# A nanobody against a RelE/StbE family toxin

The starting design is a 116-residue nanobody set against the helices and strands of its target, a RelE/StbE family mRNA interferase toxin from a type II toxin-antitoxin system of unclassified Candidatus Peregrinibacteria. All structures and outcomes here are predictions, untested by experiment.

Target sequence: MYKIIYSENSVKDLRKIDKSIAQRIIKKILFFSEQKDIFKFSKPLKGFGNNKYRFRIGDYRVIFKVDGTGEVRILMILNIKHRKEIYNFSN

Starting design: QVQLVESGGGLVQPRGSLRLSCAASGFSSDPFGMSWYRQAPGKEREMVSTIYFMVDLTNYSDSVKGRFTISRDNAKNTVYLHMNSLKPEDTAVYYCNAQVFGYSPWGQGTQVTVSS

The predicted pose of the binder on its target:
Amino acid sequence: MYKIIYSENSVKDLRKIDKSIAQRIIKKILFFSEQKDIFKFSKPLKGFGNNKYRFRIGDYRVIFKVDGTGEVRILMILNIKHRKEIYNFSN
Amino acid sequence: QVQLVESGGGLVQPRGSLRLSCAASGFSSDPFGMSWYRQAPGKEREMVSTIYFMVDLTNYSDSVKGRFTISRDNAKNTVYLHMNSLKPEDTAVYYCNAQVFGYSPWGQGTQVTVSS
């Protein structure tokens, strides 16, 4: 089981998202945190460090890292972004 | 200095009720949410309930759904865990945990004992 910590940026991202959608995202993060192998639901995030991962929740991507030692594990939520924010650079 | 103080624990009979309180002080900004965890002897600390203030979301572990209710004081400084239909399996130290940007402090814990 993981203790969930939300970064300031992830909370700012949540504030921009419609309340009902944000509730669904948070519920899904809670579900993932209760799993024995949270990496079963995630993919590595290439290009910017080896220890960042993402969950996919509908049209959103939740960027996270895992931290902590011993018996306490930390699921740190770094960013919550719509897939369009990653995809839409046509210039 | 950030402080979380749990209270309201004690000895209670099975099927009884108890209300735990977590008083929060010393935060420079309001926490994002508050959680209750519990730890029985020889077991890992487990999530019991969480309330997220910004999105008005409550969540419960399967073991307490329908029996426990998390709520917040009007003054936004205290969170409660209303425990009903208590079972011997609910015996544990109950810890309050605050969700603050970048860290998540713990309280000292309050003992709940359910005995027949």
């Amino acid at each position: 089981m993981y203790k969930i910590i939300y970064s300031e940026n992830s909370v700012k991202d949540l504030r921009k998202i419609d309340k009902s959608i944000a509730q669904r995202i948070i519920k899904k993060i809670l579900f993932f945190s209760e799993q024995k192998d949270i990496f079963k639901f995630s993919k590595p995030l290439k290009g910017f460090g080896n220890n960042k991962y993402r969950f996919r929740i509908g049209d959103y991507r939740v960027i996270f890292k895992v931290d902590g030692t011993g018996e306490v594990r930390i699921l740190m939520i770094l960013n919550i972004k719509h897939r369009k924010e990653i995809y839409n650079f046509s210039n | 200095q950030v402080q979380l103080v749990e209270s309201g624990g004690g000895l209670v009979q099975p099927r009884g009720s108890l209300r735990l309180s977590c008083a929060a002080s010393g935060f420079s900004s309001d926490p994002f949410g508050m959680s209750w965890y519990r730890q029985a002897p020889g077991k890992e600390r487990e999530m019991v309930s969480t309330i997220y203030f910004m999105v008005d979301l409550t969540n419960y572990s399967d073991s307490v759904k329908g029996r426990f209710t998390i709520s917040r004081d009007n003054a936004k400084n205290t969170v409660y865990l209303h425990m009903n239909s208590l079972k011997p399996e609910d015996t544990a130290v109950y810890y309050c945990n605050a969700q603050v940007f970048g860290y998540s402090p713990w309280g000292q814990g309050t003992q709940v004992t359910v005995s027949s």

Numbering is sequential along each chain, not by an antibody scheme. The binder's F32 in CDR1 and Y52, M54, V55 and L57 in CDR2 cover a largely hydrophobic surface that includes target Y6, V11, L14, I26 and L30. Nearby, binder D56 forms a salt bridge with target K19. CDR3 and framework W106 meet the target strand running from K3 to Y6.

## Q99→L

Q99 in CDR3 hydrogen-bonds to the backbone of target I4. Leucine here is predicted to strengthen binding, and the variant becomes the working design.

L99 only grazes I4. Binder N97 gains a hydrogen bond to target K3, while binder S104 stops packing on K3 and I5. The loop seems to resettle, though the contacts do not clearly explain the gain.

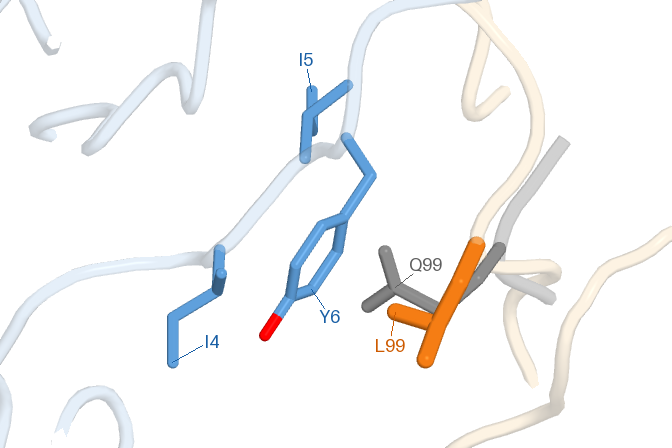
Q99→L beside target I4, I5 and Y6, with the old side chain in gray, the new one in orange and the target's residues in blue. The close-ups each come from a single predicted structure, whose polar contacts are dashed; the text follows the consensus of the predictions, so the two can differ.

## V100→Y

V100 in CDR3 lightly brushes target I5 and Y6. With tyrosine, the modelled interface binds worse, so valine stays.

The ring makes the same marginal contacts, and binder L99 now packs on Y6. Nothing here accounts for the decline.

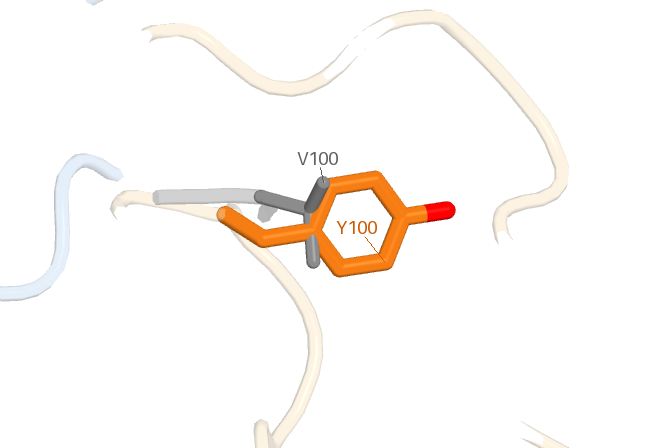
V100→Y, with no target residue near enough to be drawn.

## Y52→F/N59→T

In CDR2, Y52 packs on target Y6, I26 and L30, and N59 on L30. The predicted binding outlook is negative, and neither replacement is kept.

T59 still reaches L30, but F52 does not. Binder F32 also loses target L14, and binder V55 loses I26. The hydrophobic patch appears to loosen, through either replacement or both.

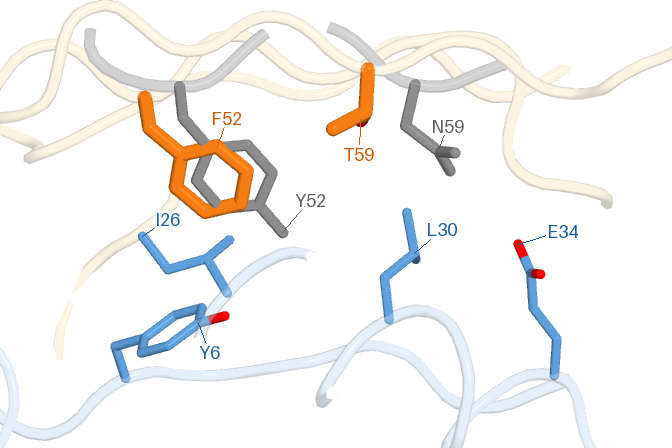
Y52→F/N59→T with target Y6, I26, L30 and E34.

## F32→L

F32 in CDR1 lies against target Y6, V11, L14 and I26 in the working design. Leucine is expected to weaken binding and is not adopted.

L32 retains only Y6, and contacts appear elsewhere: binder Y37 with target K3, R45 with target V72, and Y103 with target I74. Leucine is hydrophobic but probably too small to span the patch.

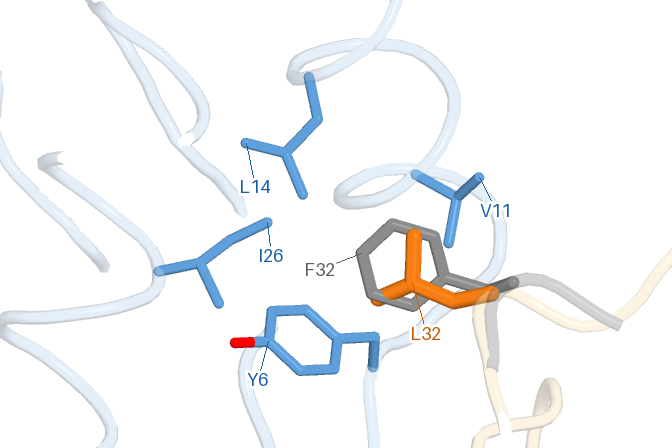
F32→L with target Y6, V11, L14 and I26.

## D30→Y

D30 in CDR1 forms a salt bridge with target R15. The tyrosine variant is computed to bind worse, so aspartate remains.

Y30 hardly reaches R15. Losing the charge pair without gaining any packing is the likely cost.

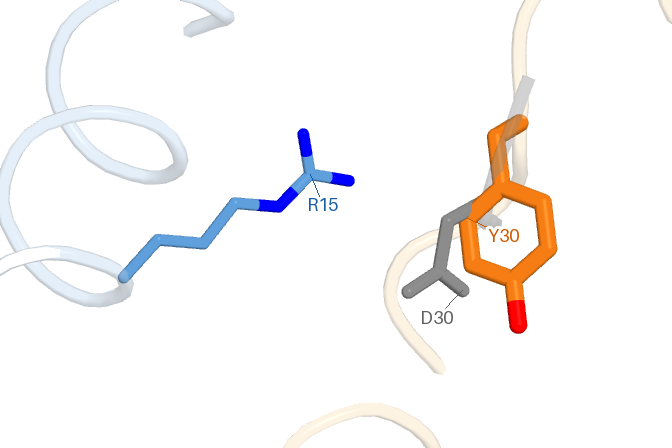
D30→Y beside target R15.

## Y52→W

This replacement enlarges the CDR2 ring that rests on target Y6, I26 and L30. The predicted outlook for binding is strongly negative, and tyrosine stays.

No reliable complex emerges. The indole may be too bulky for the space between strand and helix.

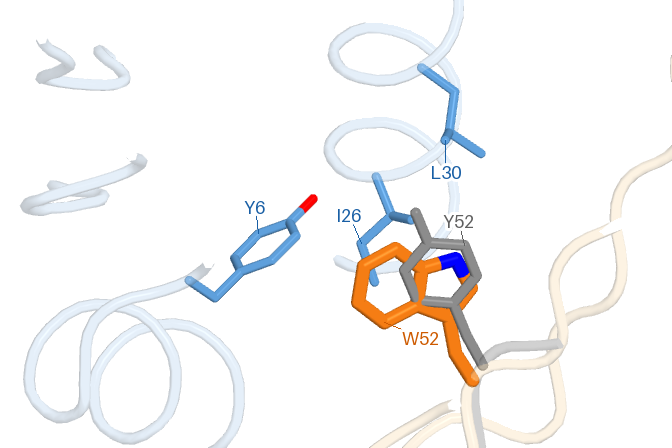
Y52→W with target Y6, I26 and L30.

## F32→T

Threonine puts a small, polar side chain where F32 meets target Y6, V11, L14 and I26. It is predicted to weaken binding greatly and is discarded.

T32 touches only V11, while binder M54 picks up target Y6 and the backbone of binder A98 bonds to target K3. Taken with leucine, this suggests that the patch needs a broad hydrophobic side chain.

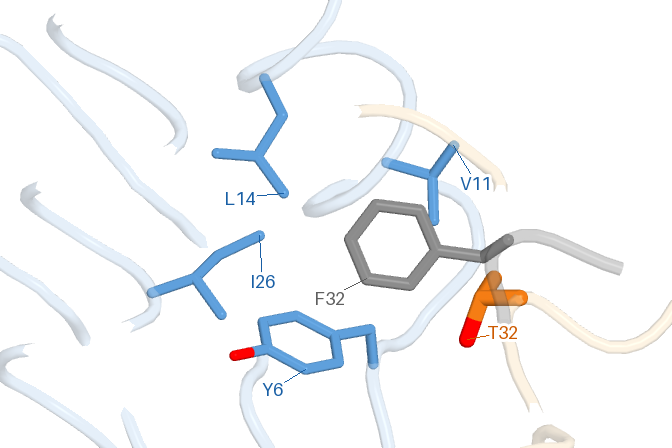
F32→T with target Y6, V11, L14 and I26.

## L57→A

L57 in CDR2 packs on I26 and K27 of a target helix. With alanine, the modelled interface binds far worse, so leucine is retained.

The binder's placement becomes uncertain. A methyl group presumably cannot cover I26 and the aliphatic stem of K27.

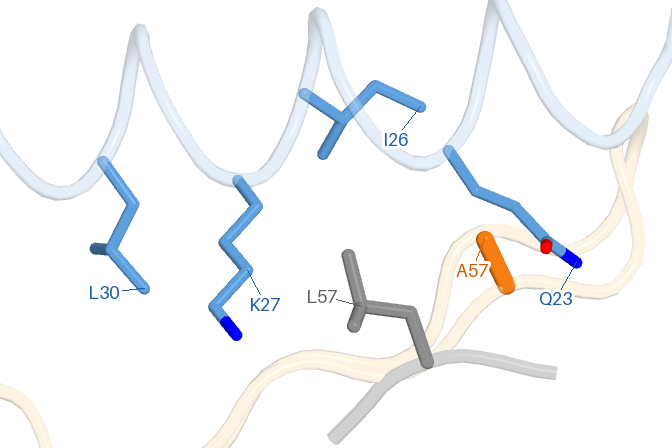
L57→A with target Q23, I26, K27 and L30.

## Y52→L

Here an aliphatic side chain replaces the ring against target Y6, I26 and L30. The computed binding outlook is very poor, and the working design stands.

There is no dependable pose to inspect. Since both leucine and tryptophan fare badly, size and flat shape probably matter beyond hydrophobicity.

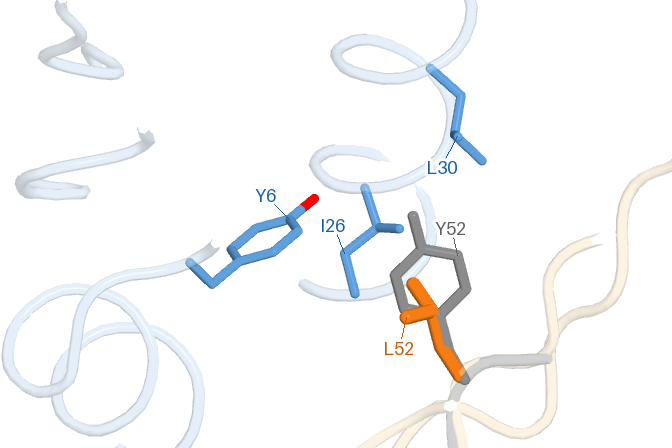
Y52→L, overlaid on the earlier pose, with target Y6, I26 and L30.

## M54→E/F101→N

At this stage M54 in CDR2 just brushes target R15 and K19, and F101 in CDR3 packs on target S7. The pair is predicted to weaken binding and is dropped.

Yet E54 forms a salt bridge with R15, N101 keeps S7 and adds a backbone hydrogen bond to target Y6, and binder Y37 gains target K3. These contacts do not explain the loss; the cost of stripping water from the new polar groups might.

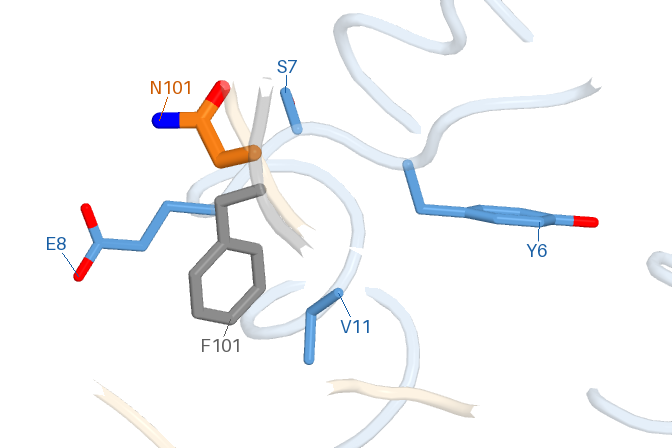
F101→N with target Y6, S7, E8 and V11.

## V55→A/L99→F

V55 in CDR2 packs on target Q23 and I26 and hydrogen-bonds to Q23 through its backbone, while L99 grazes target I4. This variant is expected to bind far worse and is set aside.

It has no well-defined pose. Lost packing at 55, crowding at 99, or both could be responsible.

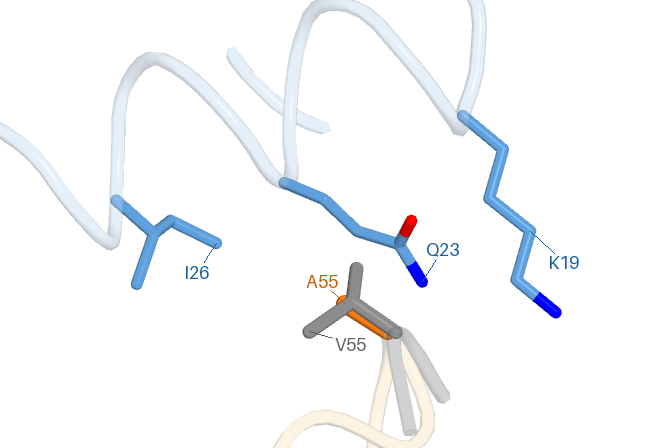
V55→A with target K19, Q23 and I26.

## V55→Q/V100→K

Polar side chains replace V55, on target Q23 and I26, and V100, at the fringe of target I5 and Y6. The predicted outlook is unfavorable, so both valines stay.

Q55 keeps the backbone bond and the I26 contact but no longer packs on Q23. K100 remains marginal, and binder R45 gains target V72. A poorer fit at 55 is plausible, but the lysine may contribute.

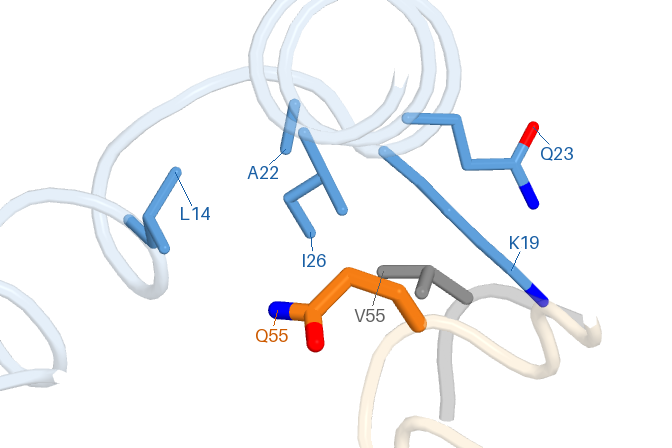
V55→Q with target L14, K19, A22, Q23 and I26.

## D30→Y/Y52→F

D30 pairs with target R15, and Y52 sits on target Y6, I26 and L30. Replacing both is predicted to weaken binding, and neither change is kept.

Y30 has no stable contact, whereas F52 preserves the tyrosine's packing. D30→Y was already unfavorable alone, so this says little about the hydroxyl at 52.

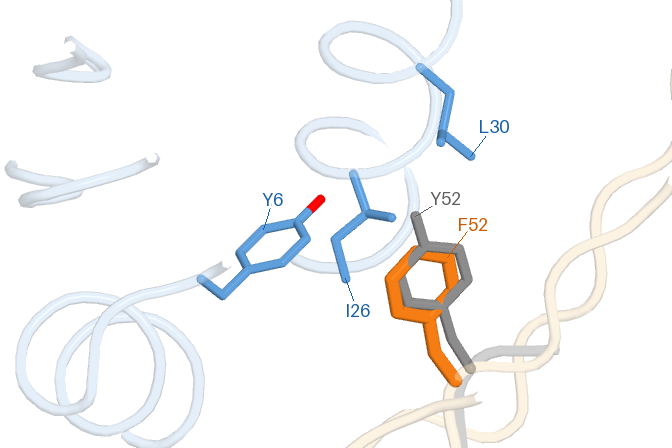
Y52→F with target Y6, I26 and L30.

## V55→L/N97→R

V55 sits on target Q23 and I26, and N97 in CDR3 packs against and hydrogen-bonds to target K3. For this variant, computed binding is far worse, and it is not carried forward.

The complex cannot be modelled with confidence. Arginine could repel K3 and leucine could crowd the helix, but the effects cannot be separated.

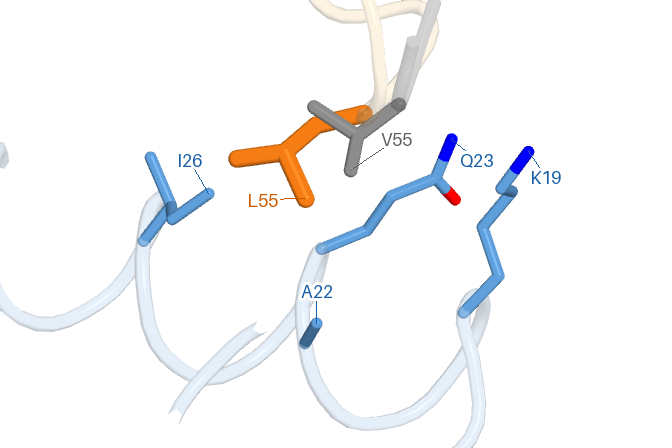
V55→L, overlaid on the earlier pose, with target K19, A22, Q23 and I26.

## F101→R/G102→L

In CDR3, F101 packs on target S7 and G102 skims target I5. The predicted binding outlook is about neutral, so the working design is unchanged.

R101 only brushes I5, L102 packs on target M76, and binder E44 comes close to the like-charged target E71. Gains and losses may cancel.

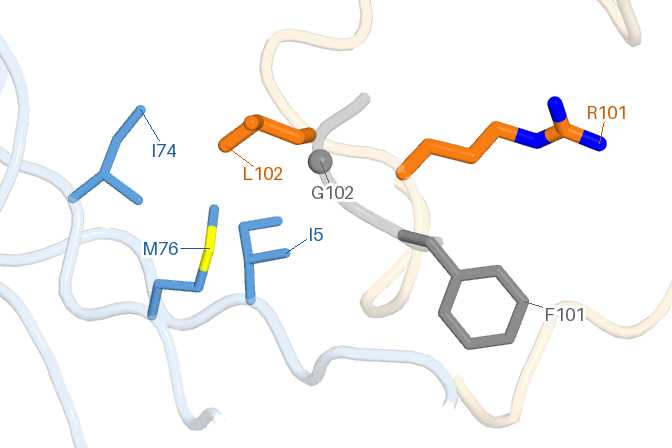
F101→R/G102→L with target I5, I74 and M76, the old binder overlaid on the new pose.

## S29→K/G33→Y

Neither S29 nor G33, both in CDR1, has a steady contact with the target. Together the replacements are predicted to strengthen binding greatly, giving a new working design.

Y33 hydrogen-bonds to target K3 and to the backbone of I4, while K29 makes no stable contact. Binder L99 now packs on target Y6, and binder S104 bonds to K3. Anchoring the strand through tyrosine is an attractive explanation, although neither replacement is tested alone.

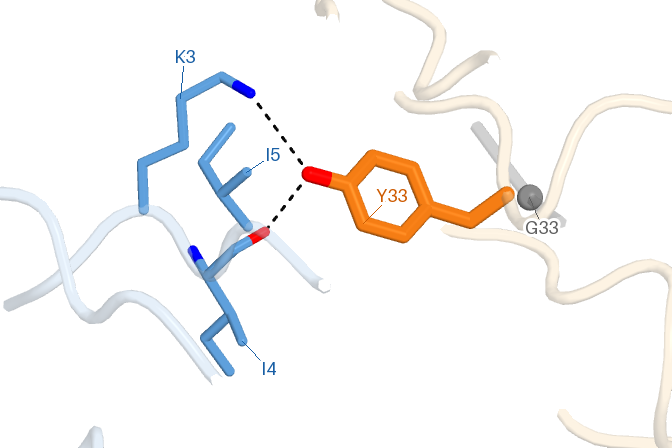
G33→Y with target K3, I4 and I5.

## M54→E/L57→I

M54 now packs on target L14 and R15, and L57 on target I26 and K27. The modelled interface binds far worse with this pair, which is discarded.

No convincing pose is found. Glutamate may sit poorly beside L14, as it also features in an earlier unfavorable pair, or isoleucine's branching may spoil the fit on the helix.

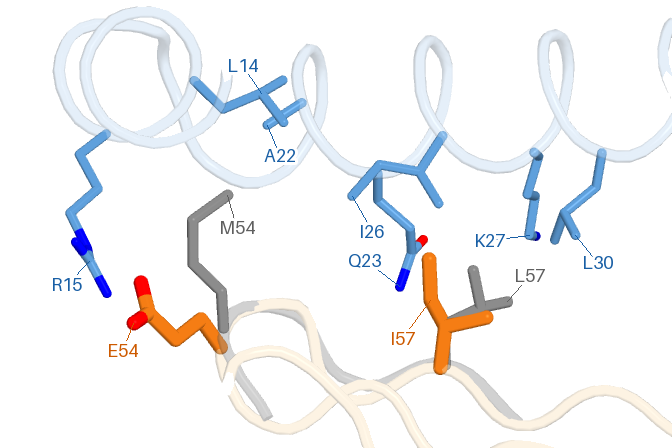
M54→E/L57→I, overlaid on the earlier pose, with target L14, R15, A22, Q23, I26, K27 and L30.

## F53→L/F101→G

Neither F53 in CDR2 nor F101 in CDR3 holds a steady target contact in the current working design. The predicted binding outlook is positive, and both replacements are kept.

L53 still makes no stable contact, and G101 just grazes target E8. Elsewhere, binder K29 gains a salt bridge with E8, D56 one with target K19, and L57 packs on target Q23. Shedding unengaged bulk may let the loops settle, though neither replacement can be credited alone.

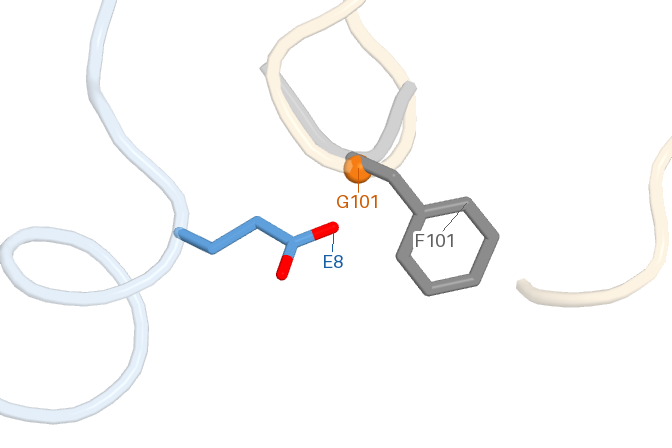
F101→G beside target E8.

## The final design

The best design carries S29→K/G33→Y/F53→L/Q99→L/F101→G. It is predicted to bind far better than the start, with a confidently modelled interface.

Final design: QVQLVESGGGLVQPRGSLRLSCAASGFSKDPFYMSWYRQAPGKEREMVSTIYLMVDLTNYSDSVKGRFTISRDNAKNTVYLHMNSLKPEDTAVYYCNALVGGYSPWGQGTQVTVSS

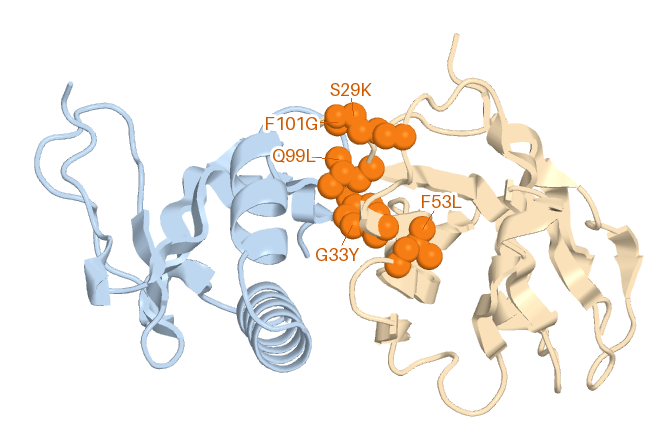
The final complex, with the target in pale blue, the binder in pale orange and the side chains that differ from the start as orange spheres.

## What this target wants from a binder

The predictions favor a closely fitted hydrophobic center. Binder position 32 wants a broad ring such as phenylalanine over target Y6, V11, L14 and I26. Position 52 does best with tyrosine on target I26 and L30, and 57 with leucine along target Q23, I26 and K27. Binder M54 and V55 complete this surface, though the evidence for them comes only from paired replacements.

Around that center, the favored design holds the target strand with hydrogen bonds from Y33, N97 and S104 to target K3, and from Y33 to the I4 backbone, while L99 packs on target I5 and Y6. Complementary charges line the rim, with binder K29 facing target E8 and binder D56 facing target K19. Aspartate is also preferred to tyrosine at 30, where it pairs with target R15 in an earlier working design.

The predictions argue against shrinking 32 or 57, placing tryptophan or leucine at 52, and adding a ring at 100. They also counsel caution with glutamate at 54, where even a new salt bridge comes with weaker modelled binding.